# Minibinder edits against ribonuclease VapC

The target was ribonuclease VapC from Planctomycetota.

Target sequence: MLRRTSAPTRSIWRVSVSMISEPVLIDTGAFAAMFDPRDRYHAVCARQFSELPYGKAYACWPVITEAMYLIRRYPQQQLKLLEGLAAGDFPLLELAESDAIGISDVIAKYHDQEVDLADAALVHLANREGIRNVFTFDRRHFAVYRRHDGQPLRLLPDAI

Starting binder: VPVEELGGEGRRNVYRAERARREARRHMPELLRIKAFLRQMDPTAEELRAIRAELRAGYPRFSPGSQMMANALIEEIEAQLRELAA

Folding the sequences together gives this model.
Amino acid sequence: MLRRTSAPTRSIWRVSVSMISEPVLIDTGAFAAMFDPRDRYHAVCARQFSELPYGKAYACWPVITEAMYLIRRYPQQQLKLLEGLAAGDFPLLELAESDAIGISDVIAKYHDQEVDLADAALVHLANREGIRNVFTFDRRHFAVYRRHDGQPLRLLPDAI
Amino acid sequence: VPVEELGGEGRRNVYRAERARREARRHMPELLRIKAFLRQMDPTAEELRAIRAELRAGYPRFSPGSQMMANALIEEIEAQLRELAA
């Protein structure tokens, strides 16, 4: 019987996890953590990904392309990543010619930090879509980016 | 691009992707109900072991995202079982 109601049992796992309902952008390193069994965040990534809103954890092709490169020694994991894309586990936000200007603005703004195309695409998409959340295990890397309104991105998980 | 504008291979790929999404949607609601149960109810060891067995049995048919959810749920079940054994 799975419908019984009682006062919640407190556990460290339940207290430390919050439900996120707003859209999230997934960075390259998070995909590498998901699909590279040797990544230091591999085990924790499944737990943290399970807290993201299913169907609202977005990817884009620049991120996927770079992640595929990073996991290239694991061809079966590359295939699983693509299977997840096809299943809608990581819905894609499309980029067109008109997005090149927004991406260029990000690269120019962060010139001294050598921002790559994947990061620039994510910041641009955050601005274009009004998405505030980025799922990443590289908090220091993403902490410097600002949305067009000057606000920082919210980095998930809240703590590593 | 609308499906009616795609060539034959493109149409097949759209239908295959839609089928994969339908299959994934079939499993995720149950996984989310299990997640809520583990957090809001105080399940017995028998209930925890039964759910773990169900998750393991279904695992090969889950999408990669559903497999990640199932792994997280099994990890939580095993933590609760350890707590109940202490």

All structures were modeled, and every binding effect is a prediction drawn from them, not a measurement.

## Round 1

Editing binder glutamate 30 to leucine and glutamate 75 to lysine was likely a wash. In a shifted pose, Leu30 gained hydrophobic contact with target Leu2 and Trp13, while position 75, now positive, lost its salt bridge to target Arg47. These effects may have canceled, and the starting design remained the running best.

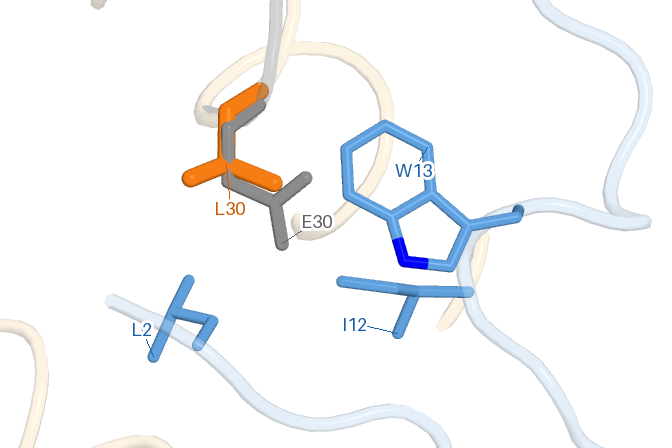
Glutamate 30 to leucine, with the old side chain gray, the new one orange and target Leu2, Ile12 and Trp13 blue. The close-ups each come from a single predicted structure, whose polar contacts are dashed; only those that persist from model to model count as bonds in the text.

## Round 2

With lysine 35 changed to arginine and phenylalanine 62 to tyrosine, the binder was predicted to be a tighter partner. On helix 1, Arg35 kept the lysine's hydrogen bond to the target's Ser50 backbone and salt bridge to Glu51, which its broader charged group may suit better. Neither loop residue at 62 made steady contact. The edits' contributions were not separated, and both entered the running best.

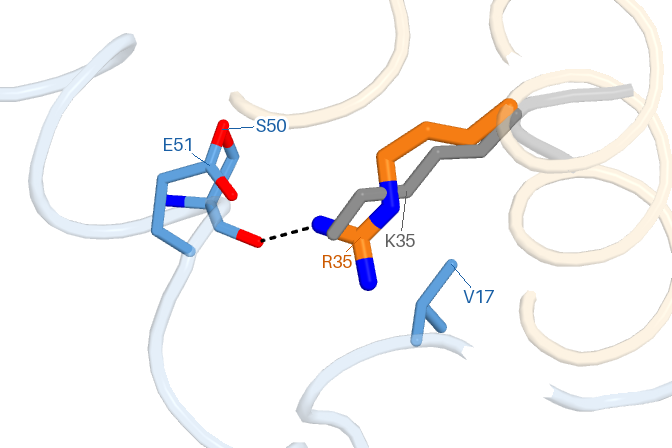
Lysine 35 to arginine, with target Val17, Ser50 and Glu51.

## Round 3

Binding was evaluated for proline 29 to glutamate with glutamate 54 to alanine, which greatly helped in the prediction. Neither position had steady target contact before or after, so contacts did not explain the gain. Removing a proline from helix 1 and placing alanine in helix 2 could each have steadied the fold. Both were carried forward.

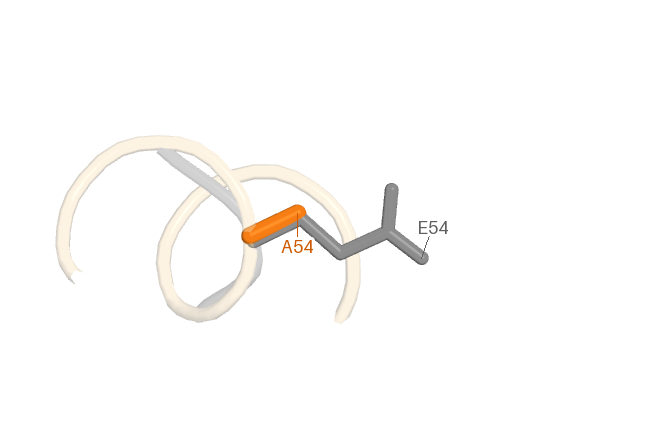
Glutamate 54 to alanine, with no target residue close enough to draw.

## Round 4

Predicted affinity was maintained with tyrosine 15 to arginine and arginine 52 to isoleucine. Both helical positions stayed clear of the target, although the pose moved and binder Arg25 gained a backbone hydrogen bond with target Tyr54. Neither edit was kept.

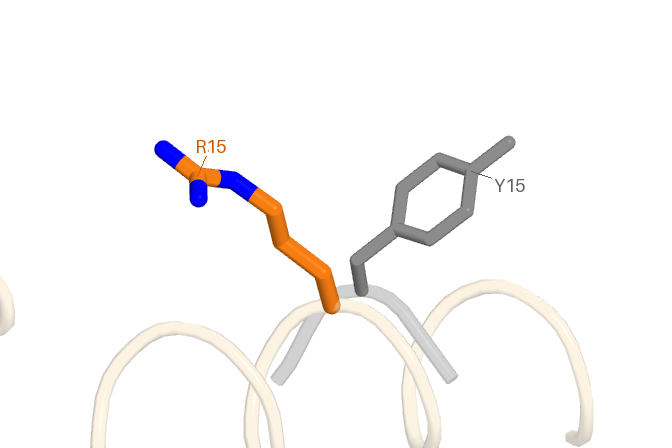
Tyrosine 15 to arginine, with no target residue within drawing range.

## Round 5

Once arginine 21 became phenylalanine and proline 64 became serine, computed affinity was lower. Phe21 still lay against target Ala87 and Gly88, but binder Ala20 lost contact with Ala87. Pro64, at the start of helix 3, had nestled against target Phe35, Lys80, Glu83 and Gly84. Serine gave up Glu83 and Gly84, and its new hydrogen bond to the Lys80 backbone may not have compensated. The pair was discarded.

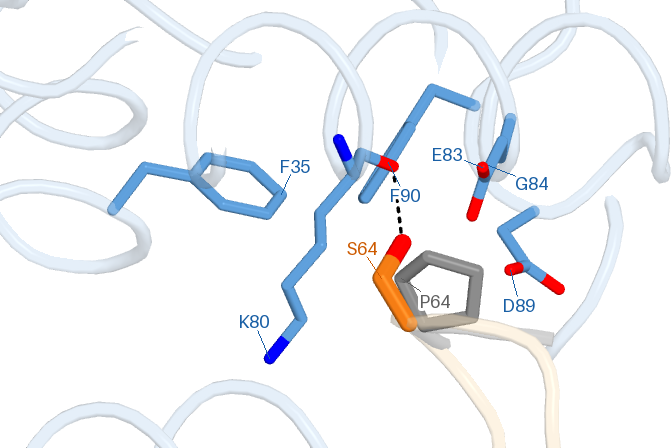
Proline 64 to serine, with target Phe35, Lys80, Glu83 and Gly84.

## Round 6

The variant with proline 43 to tryptophan and serine 63 to arginine was compared with the running best, and its modeled binding was judged worse. Position 43 only grazed target Arg4 either way. Arg63 traded the serine's hydrogen bond to target Asp89 for a salt bridge with Glu83, suggesting that a short donor suited this loop better. Both edits were dropped.

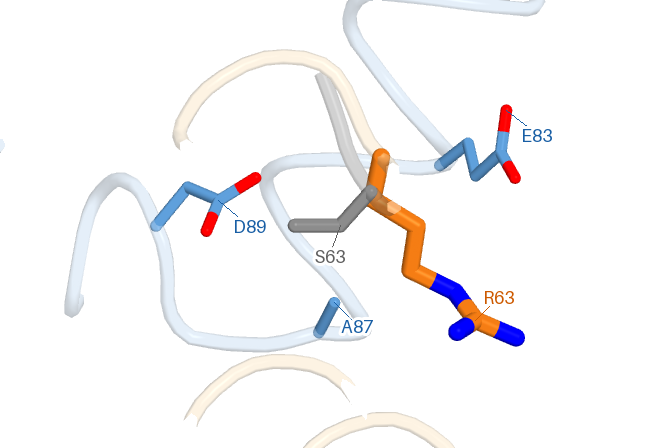
Serine 63 to arginine, with target Glu83, Ala87 and Asp89.

## Round 7

Glutamate 47 to aspartate with methionine 69 to glutamine likely made little difference. The shorter acid on helix 2 lost the salt bridge to target Arg4, and Gln69 only brushed target Ser50, where methionine had rested. Neither contact appeared essential, and the running best stood.

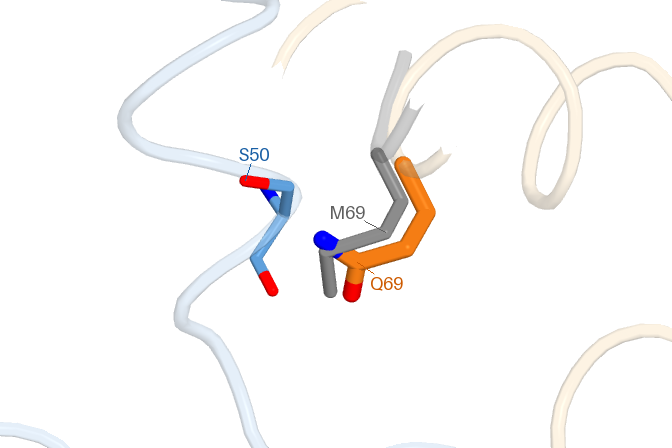
Methionine 69 to glutamine, with target Ser50.

## Round 8

Given arginine 25 to tyrosine and glutamate 47 to isoleucine, the binder was expected to be an unchanged partner. Position 25 lost its faint contact with target Tyr54, and uncharged Ile47 could not pair with target Arg4. That salt bridge again seemed dispensable. The edits were not retained.

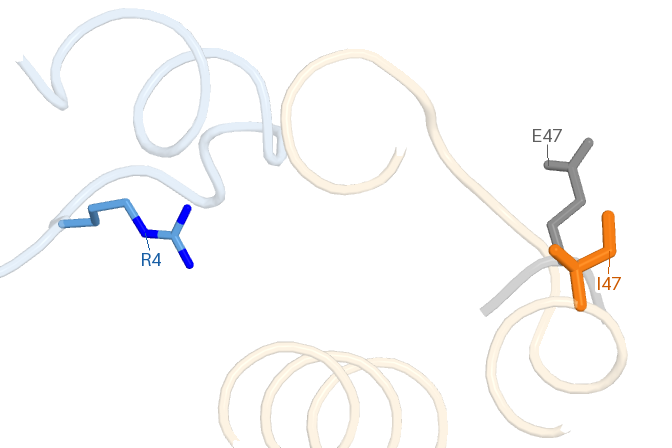
Glutamate 47 to isoleucine, with target Arg4.

## Round 9

Serine 66 to histidine with methionine 69 to glutamine severely hurt predicted binding. Ser66 had lightly touched target Asp89, whereas the larger histidine leaned on Tyr54. Gln69 stayed against target Ser50, but the pose shifted and binder Glu75 lost its salt bridge to Arg47. Since Gln69 was tolerated in round 7, bulk at position 66 was the likelier cause. Neither edit was adopted.

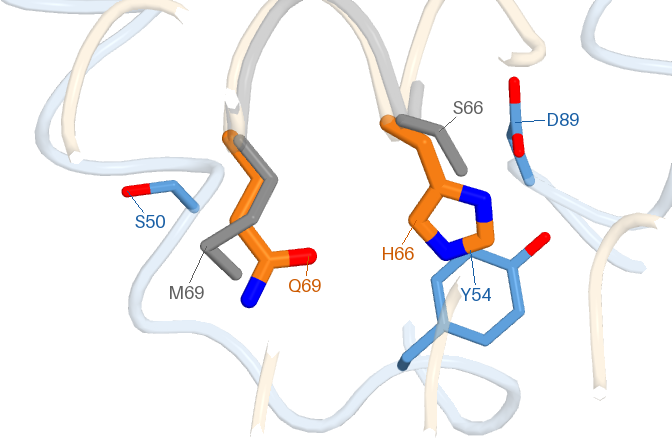
Serine 66 to histidine and methionine 69 to glutamine, with target Ser50, Tyr54 and Asp89.

## Round 10

With alanine 24 to glutamate and aspartate 42 to glutamine, computed affinity decreased. Glu24 kept the alanine's contact with target Ala87 and reached Tyr54, but brought negative charge near Asp89, a plausible source of repulsion. In the altered pose, Gln42 lost the backbone hydrogen bond to target Arg4 and only skimmed Arg10. The pair was rejected.

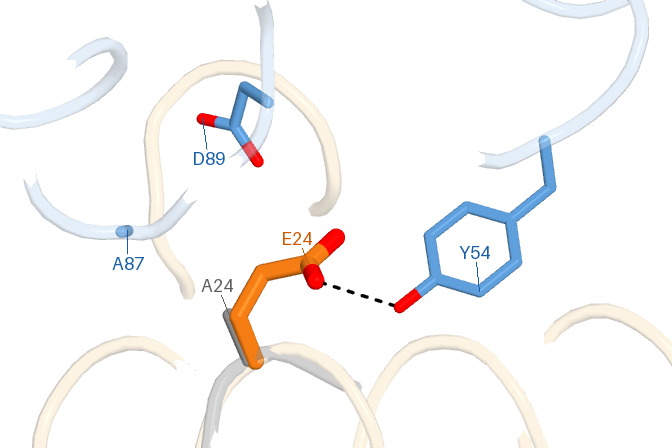
Alanine 24 to glutamate, with target Tyr54, Ala87 and Asp89.

## Round 11

After arginine 21 to lysine and tyrosine 62 to phenylalanine, predicted affinity was about the same. Lys21 held target Ala87 but not Gly88. Phe62 grazed target Glu83 as tyrosine had, hinting that the hydroxyl added in round 2 mattered little. The running best was unchanged.

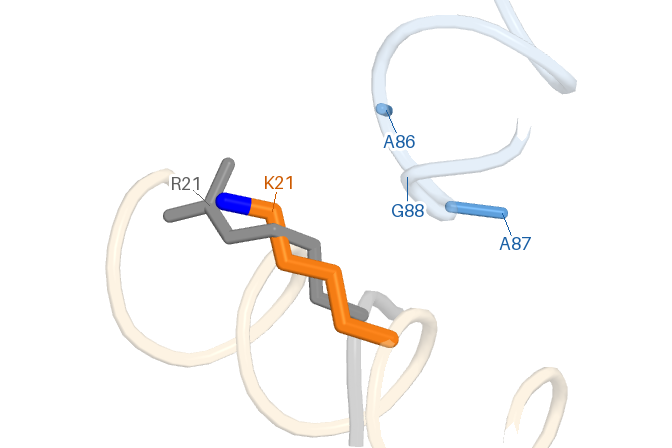
Arginine 21 to lysine, with target Ala86, Ala87 and Gly88.

## Round 12

Against the running best, threonine 44 to serine with glutamine 80 to leucine was judged equivalent in modeled binding. Loop position 44 lost a marginal contact with target Arg4, and position 80, on helix 3, gained one with Arg10. Both seemed peripheral, and neither edit was kept.

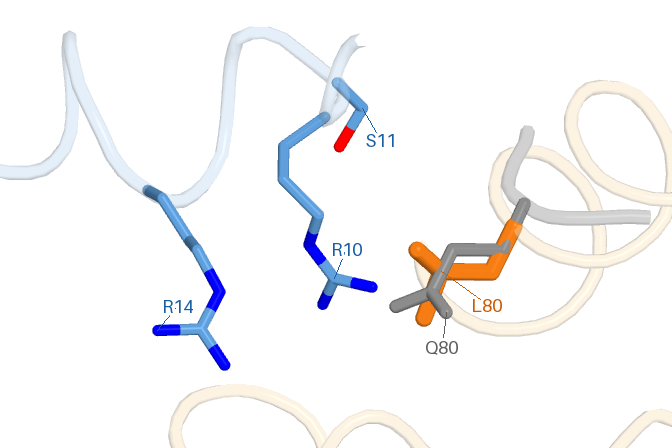
Glutamine 80 to leucine, with target Arg10, Ser11 and Arg14.

## Round 13

Arginine 25 to glutamate with glutamate 29 to arginine was likely neutral. Glu25 sat more fully against target Tyr54, and position 29 stayed off the interface. Tolerance of this charge swap suggested that round 3's gain did not require an acid at 29. The swap was not carried forward.

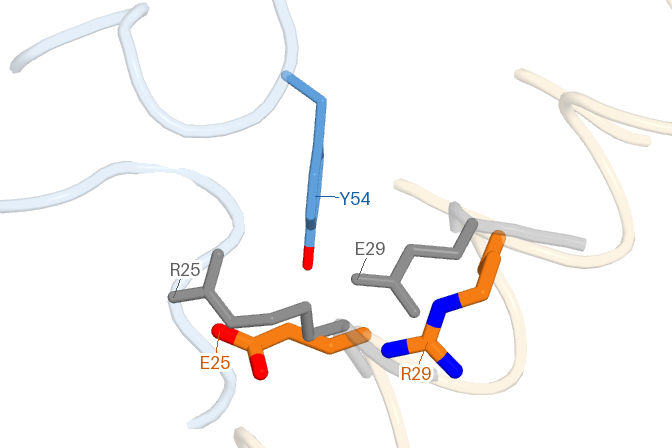
Arginine 25 to glutamate and glutamate 29 to arginine, with target Tyr54.

## Round 14

With aspartate 42 to leucine and glutamate 83 to leucine engineered in, the binder was predicted to hold the target about as tightly. Leu42 replaced a backbone hydrogen bond to target Arg4 with nonpolar contact, perhaps an even trade. Binder position 83 made no steady contact in either form. The running best stood.

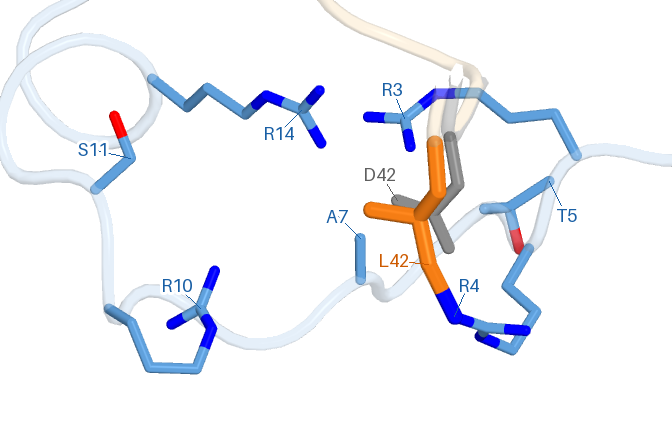
Aspartate 42 to leucine, with target Arg4, Arg10 and their neighbors.

## Round 15

Binding was evaluated for arginine 21 to tyrosine with leucine 48 to glutamine, which was predicted to hurt it greatly. Binder Tyr21 and Ala20 both left target Ala87, and Tyr21 also lost Gly88. As the pose shifted toward target Trp13, binder Pro64 lost Phe35 and Gln67 lost its hydrogen bond to Lys80. Position 48 never engaged the target, but a polar residue there may have loosened the fold, so either edit could have been responsible. Both were discarded.

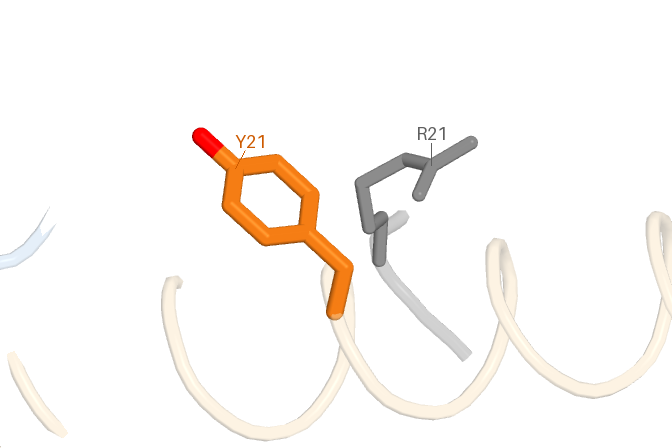
Arginine 21 to tyrosine, with no target residue near enough to draw.

## Round 16

Computed affinity was maintained with alanine 17 to methionine and arginine 21 to histidine. Met17, like alanine, only brushed target Ala86. His21 preserved contact with Ala87 and Gly88 and added hydrogen bonds to the Ala86 and Gly88 backbone, so a compact polar ring appeared to fit. The edits were not adopted.

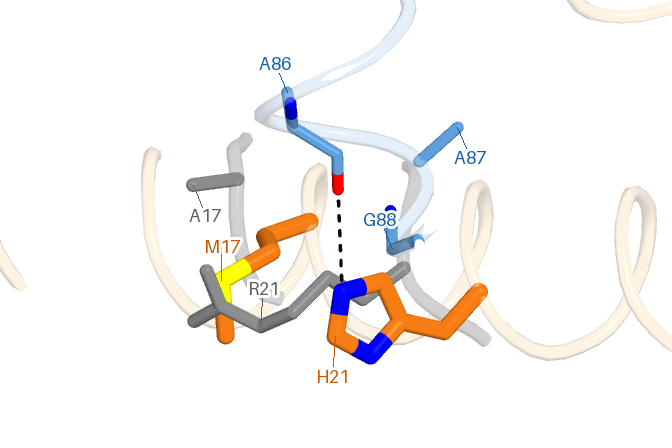
Arginine 21 to histidine and alanine 17 to methionine, with target Ala86, Ala87 and Gly88.

## Round 17

Once glutamate 47 became glutamine and leucine 48 became phenylalanine, expected affinity was essentially unchanged. The salt bridge to target Arg4 disappeared, and Phe48 stayed off the interface. A shift in pose brought binder Ala72 against target Arg47 and eased the like-charge approach of binder Glu76 to Glu51. Neither edit was kept.

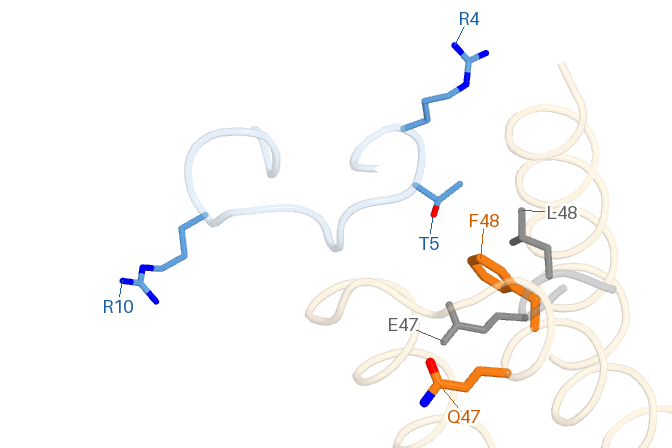
Glutamate 47 to glutamine and leucine 48 to phenylalanine, with target Arg4, Thr5 and Arg10.

## The best design and what the predictions favored

The overall best came from round 3 and was predicted to bind far better than the start. It carried Glu29, Arg35, Ala54 and Tyr62.

Final binder: VPVEELGGEGRRNVYRAERARREARRHMEELLRIRAFLRQMDPTAEELRAIRAALRAGYPRYSPGSQMMANALIEEIEAQLRELAA

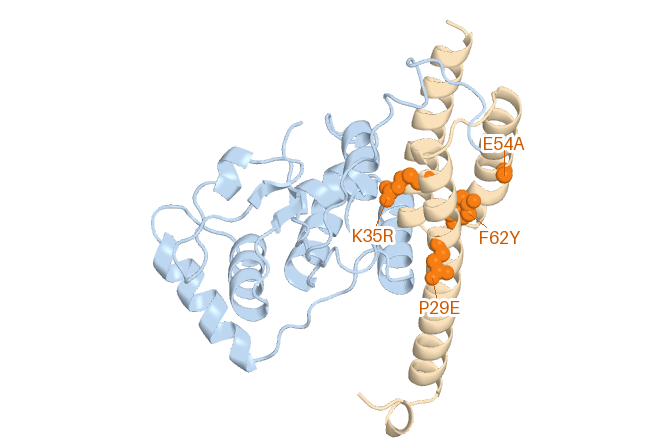
The final complex, with the target pale blue, the binder pale orange and side chains differing from the start as orange spheres.

The predictions favored an interface built on helix 3 and its preceding loop: a short donor at 63 for target Asp89, proline at 64, and probably a small residue at 66. Binder Gly65 bonded to Asp89, Gln67 to Lys80, and hydrophobic Met68 sat against target Met34, Ala46, Phe49 and Phe90, although these three were never varied. Binder Glu75 paired with target Arg47.

On helix 1, the models favored arginines at 35 and 39 facing target Glu51, alanines at 20 and 24 against Ala87, and arginine, lysine or histidine at 21. Helix-friendly residues away from the interface accompanied the largest predicted gain, while binder positions 25 and 47 were permissive.

Because edits came in pairs, the cautions were inferences. The predictions argued against phenylalanine or tyrosine at 21, an acid at 24 near target Asp89, glutamine at 48, bulk at 63 or 66, and loss of Pro64.